# Side-chain changes in a minibinder against an anti-sigma factor antagonist

The target was a bacterial anti-sigma factor antagonist, a type of protein that helps regulate transcription. Its site was a mostly helical surface with adjoining loops, made up of both hydrophobic and polar residues.

Target sequence: MSSHIKESSLQDGKIQVLKLKGNFVGGDETDELQNTIKKLSEEGNLKLVIDLGEVSYLNSSALGVLISAHANYTKREGKVKLCQLNKNLENLFVITKLSLIFDTYPSEMEAVASFSD

The starting design, a 69-residue minibinder, faced this site with two helices and the loop between them.

Starting sequence: DQILQDIIQQQREIIRTVRKLKAKADPENARYYRRLLKKYRAILRKLRAQAGLPPGTDEYEQPDPDDDQ

All structures and effects on binding here came from computation rather than measurement. Each step made one change to the template, meaning the best design up to that point.

## 1. Leu21 to Gln

Changing Leu21 to Gln in the binder's first helix lowered predicted affinity. Leucine had rested against the target's Gly64 and Ile67, whereas the variant could not be placed reliably. Glycine leaves room on a helix surface, and a polar amide probably filled that space less well than a hydrocarbon.

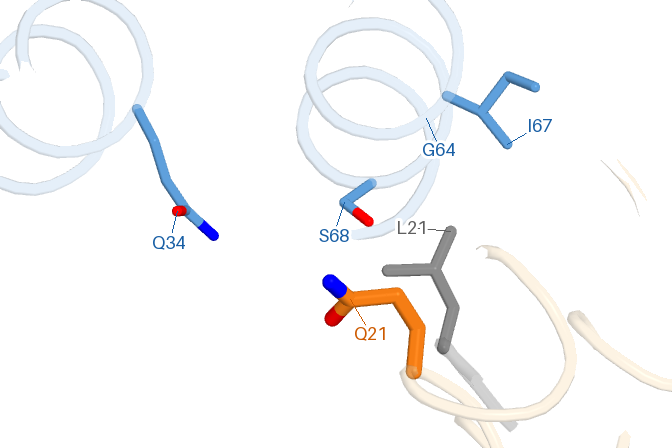
Leu21 to Gln near the target's Gly64, Ile67 and Ser68, with the old side chain gray, the new one orange and target residues blue. The close-ups each come from a single predicted structure, whose polar contacts are dashed; some don't hold up in repeat predictions, and the text doesn't count them.

## 2. Ile14 to Leu

Ile14 to Leu, also in the first helix, left predicted affinity about the same. Leucine kept isoleucine's contact with the target's Thr96 and reached Leu63 too. The binder's Thr17 gained a hydrogen bond to target Ser60, while its Tyr32 lost one to target His70. These shifts may have cancelled out, and the template kept isoleucine.

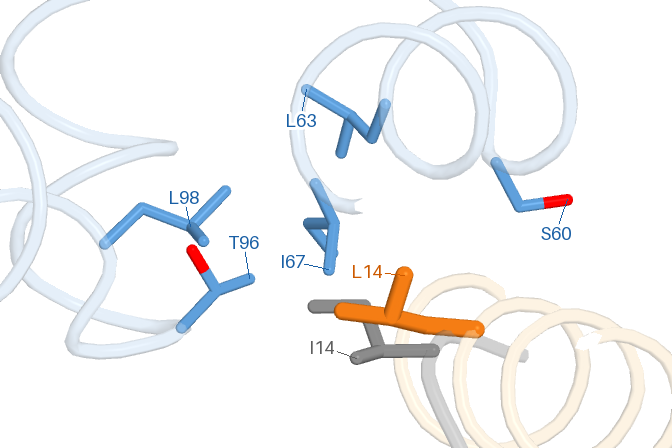
Ile14 to Leu among the target's Ser60, Leu63 and Thr96.

## 3. Tyr33 to Trp

In the second helix, Tyr33 to Trp was predicted to be harmful. Tyrosine had lain against the target's Ala71, and with tryptophan no dependable complex emerged. The larger double ring may have been hard to fit so close to the target helix.

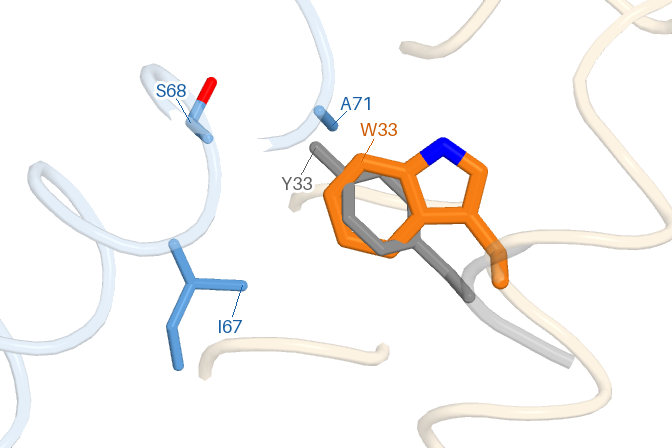
Tyr33 to Trp beside the target's Ile67, Ser68 and Ala71.

## 4. Tyr32 to Gln

Predicted affinity decreased with Tyr32 to Gln, one position earlier. Tyrosine had hydrogen-bonded to the target's His70 and covered Ala71, but the variant's placement was uncertain. Glutamine can also form hydrogen bonds, so the missing ingredient may have been the ring's nonpolar surface.

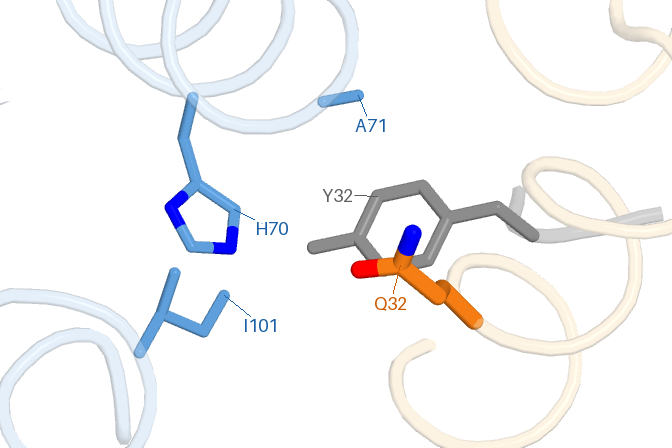
Tyr32 to Gln with the target's His70, Ala71 and Ile101.

## 5. Gln11 to Met

Back in the first helix, Gln11 to Met gave lower predicted affinity. Glutamine had sat against the target's Thr96, and the methionine variant found no convincing fit. An amide may suit a partly water-exposed spot beside threonine, though no hydrogen bond was seen to support that idea.

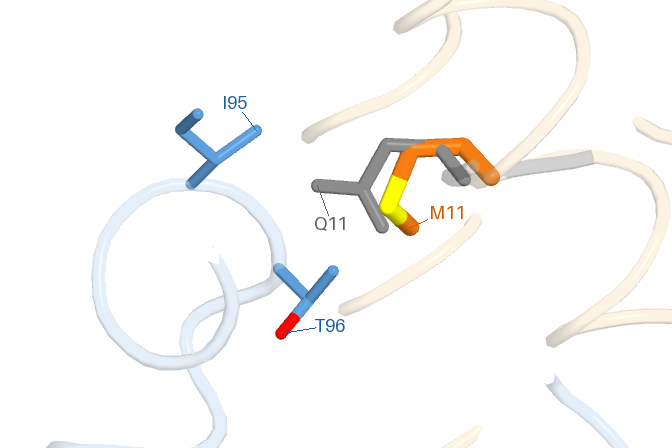
Gln11 to Met next to the target's Ile95 and Thr96.

## 6. Ile14 to Tyr

Changing Ile14 to Tyr decreased predicted affinity. Isoleucine's contact with the target's Thr96 gave way to a complex too uncertain to interpret. Since leucine had been tolerated here, a rigid ring with a polar tip was probably the wrong shape or chemistry for the space.

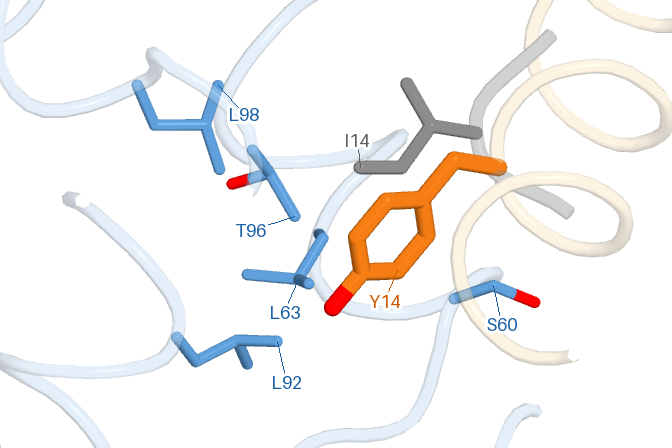
Ile14 to Tyr near the target's Leu63, Leu92 and Thr96.

## 7. Ile43 to Glu

Ile43 to Glu, far along the second helix, was predicted to be harmless but no help. Both side chains leaned on the target's Lys97, and no salt bridge appeared despite glutamate's negative charge. The position seemed tolerant, perhaps because water could reach it. Isoleucine stayed in the template.

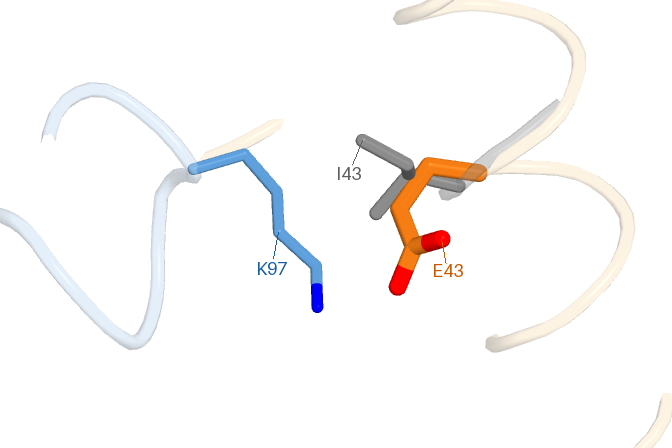
Ile43 to Glu beside the target's Lys97.

## 8. Gln11 to Leu

With Gln11 to Leu, predicted affinity was lower. The template's glutamine touched target Thr96, while the variant had no well-defined position on the target. Two differently shaped hydrophobic residues had now done worse here, suggesting that glutamine's polarity mattered.

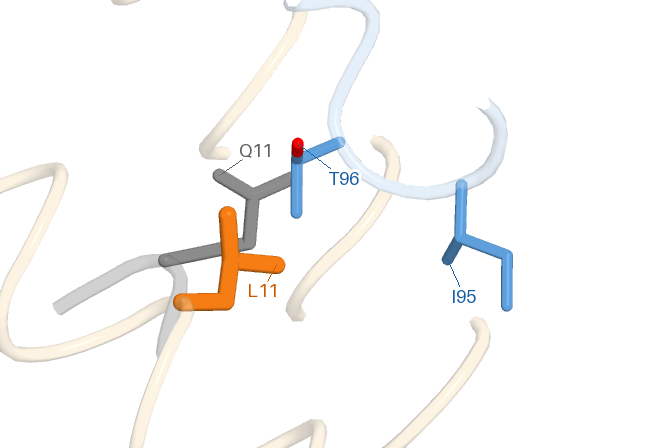
Gln11 to Leu with the target's Ile95 and Thr96.

## 9. Ile14 to Met

Ile14 to Met increased predicted affinity greatly, and this variant became the template. Where isoleucine had met only the target's Thr96, methionine also reached Ser60 and Leu63. Elsewhere, binder Thr17 formed a hydrogen bond to target Ser60, and binder Leu36 settled against target Ile67.

Leucine at position 14 had brought the same hydrogen bond without a net benefit, so that bond alone was an unlikely explanation. Methionine's unbranched, flexible chain probably followed the surface better than a branched side chain or a ring could.

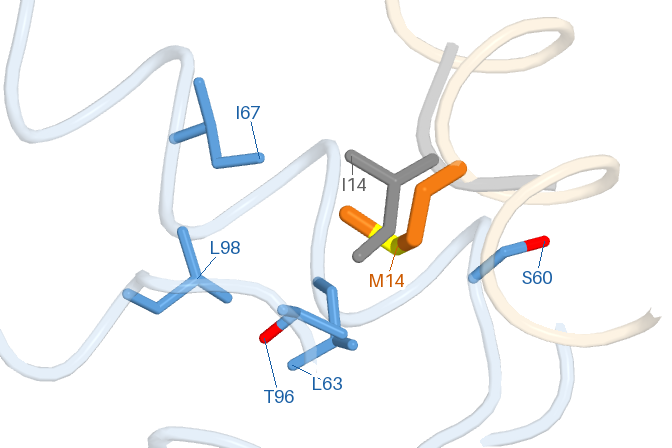
Ile14 to Met among the target's Ser60, Leu63 and Thr96.

## 10. Met14 to Gln

Predicted affinity was far lower after Met14 to Gln. Methionine had spanned the target's Ser60, Leu63 and Thr96, but glutamine yielded no trustworthy arrangement. The two are similar in length and flexibility, so reach was apparently not enough. Burying an amide beside Leu63 likely cost favorable interactions with water.

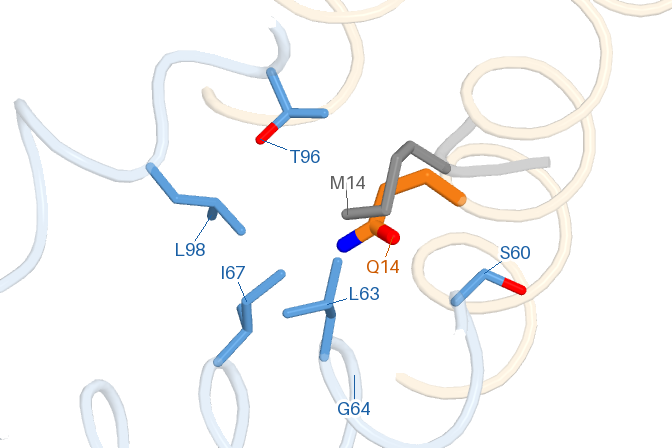
Met14 to Gln near the target's Ser60, Leu63 and Thr96.

## 11. Tyr33 to Ser

Tyr33 to Ser was predicted to be very harmful. Tyrosine had only grazed the target's Ile67, Ser68 and Ala71, yet with serine the binder's position became unclear. Such light contacts did not explain so large a loss. The ring may also have supported the binder's own fold, in a space too tight for tryptophan and too roomy for serine.

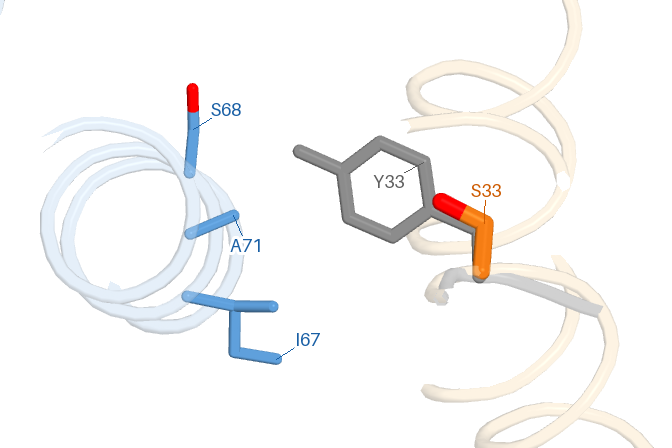
Tyr33 to Ser, with the variant overlaid on the template's pose, near the target's Ile67, Ser68 and Ala71.

## 12. Tyr32 to Leu

Changing Tyr32 to Leu left predicted affinity essentially unchanged. Leucine gave up the hydrogen bond to the target's His70 but still covered Ala71. Binder Asn29 and Tyr33 gained contacts with target Ala71 and Ile67, respectively, while binder Ile7 and Gln10 lost theirs with target Ile95 and Leu92.

Set beside the glutamine of step 4, this suggested that nonpolar contact mattered more here than hydrogen bonding. The template retained tyrosine.

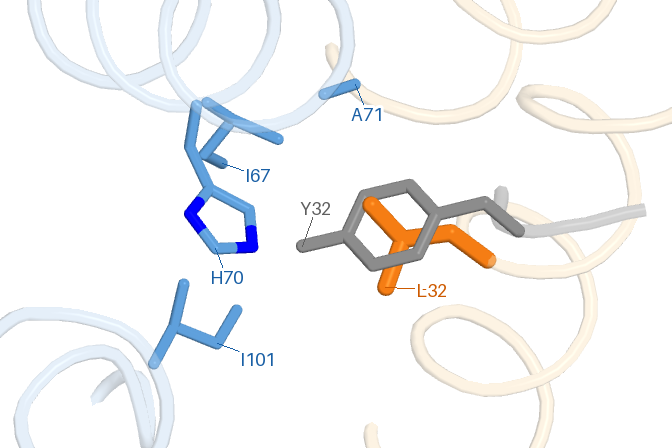
Tyr32 to Leu beside the target's Ile67, His70 and Ala71.

## 13. Gln10 to Phe

Predicted affinity was higher with Gln10 to Phe, a first-helix change that was carried forward. Glutamine had touched only the target's Leu92. Phenylalanine kept that contact and added Asn59, Ser60, Leu63 and Thr96, although binder Met14 lost touch with Thr96. The broad ring plausibly shielded the two target leucines from water better than an amide could.

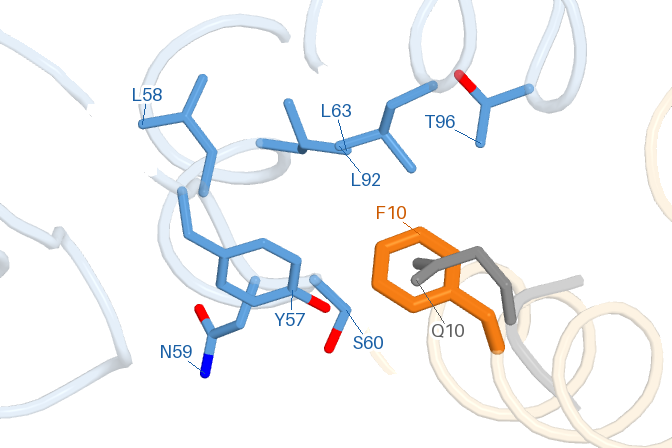
Gln10 to Phe among the target's Asn59, Ser60, Leu63, Leu92 and Thr96.

## 14. Leu36 to Arg

Leu36 to Arg, in the second helix, sharply decreased predicted affinity. Arginine traded leucine's contact with the target's Ile67 for a hydrogen bond to the backbone of Thr96. Binder Tyr40 gained packing against Thr96, but binder Leu21 also lost Ile67. The new interactions apparently could not make up for uncovering Ile67 and bringing a charge into hydrophobic surroundings.

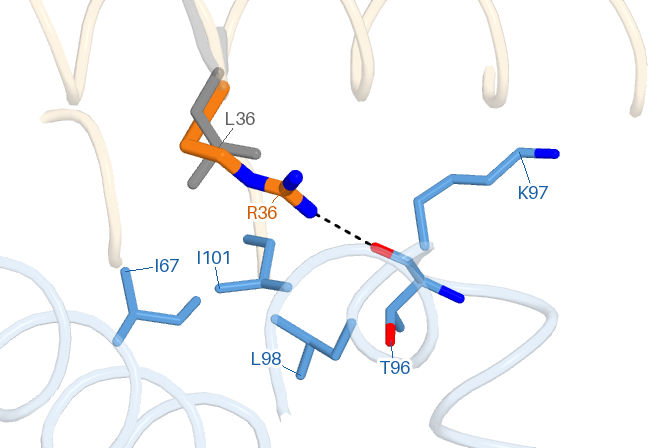
Leu36 to Arg near the target's Ile67, Thr96 and Ile101.

## 15. Lys39 to Leu

One helical turn further on, Lys39 to Leu was predicted to be helpful, and it joined the template. Lysine had made no lasting contact with the target, whereas leucine lay against its Lys97. Binder Tyr40 also gained packing against target Thr96. Leucine could have helped by covering the hydrocarbon stem of Lys97, by removing repulsion between two positive charges, or both.

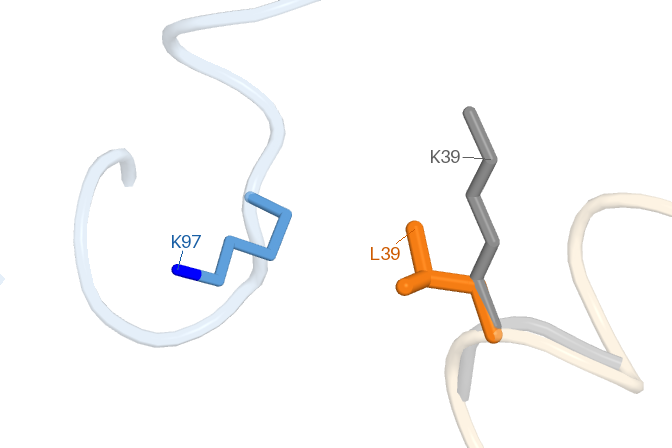
Lys39 to Leu next to the target's Lys97.

## 16. Tyr40 to Leu

Changing the neighboring Tyr40 to Leu made predicted affinity much lower. Tyrosine had both pressed against the target's Thr96 and hydrogen-bonded to its backbone. Leucine, shorter and without a hydroxyl, made no consistent contact, which probably accounted for the loss. A regained hydrogen bond from binder Tyr32 to target His70 and a contact from binder Leu36 to target Ile101 did not compensate.

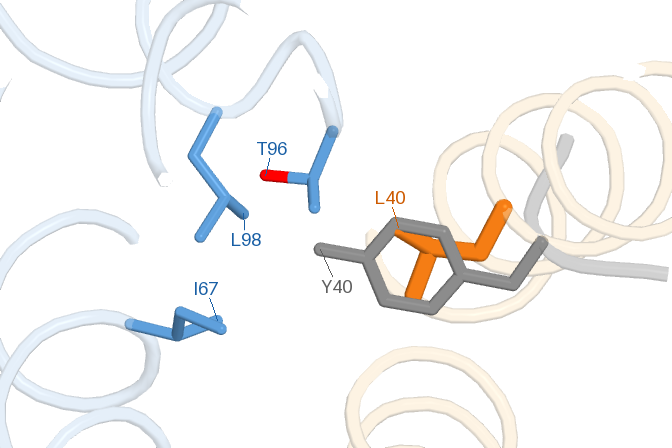
Tyr40 to Leu with the target's Ile67, Thr96 and Leu98.

## What this target wants from a binder

The best design was the template from step 15, combining Ile14 to Met, Gln10 to Phe and Lys39 to Leu. Its predicted affinity was far higher than the starting design's, and its interface was modelled with confidence.

Final sequence: DQILQDIIQFQREMIRTVRKLKAKADPENARYYRRLLKLYRAILRKLRAQAGLPPGTDEYEQPDPDDDQ

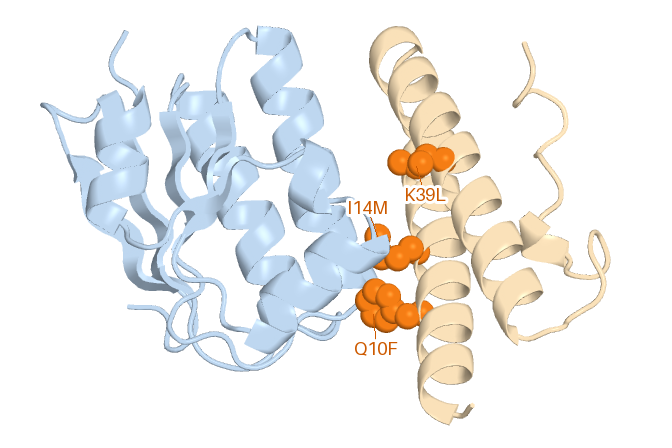
The whole final complex, with the target pale blue, the binder pale orange and side chains that differ from the start as orange spheres.

On the binder's first helix, the predictions favored hydrophobic side chains of particular shapes: phenylalanine at 10 against the target's Leu63 and Leu92, flexible methionine at 14 against Ser60 and Leu63, and leucine at 21 over Gly64 and Ile67. Position 11 did best with polar glutamine.

On the second helix, they favored tyrosine or leucine at 32 and tyrosine at 33 around the target's Ala71, leucine at 36 on Ile67, leucine at 39 on Lys97, and tyrosine at 40 reaching the Thr96 backbone. Position 43 accepted isoleucine or glutamate. Binder Thr17 and Asn29 hydrogen-bonded to target Ser60 and Asn72, and binder Asp26 formed a salt bridge with target Lys75, but those positions were never varied.

The predictions argued against glutamine at 14, 21 or 32, tyrosine at 14, arginine at 36, and methionine or leucine at 11. They also disfavored a much larger or smaller residue at 33, and giving up tyrosine's reach and hydroxyl at 40.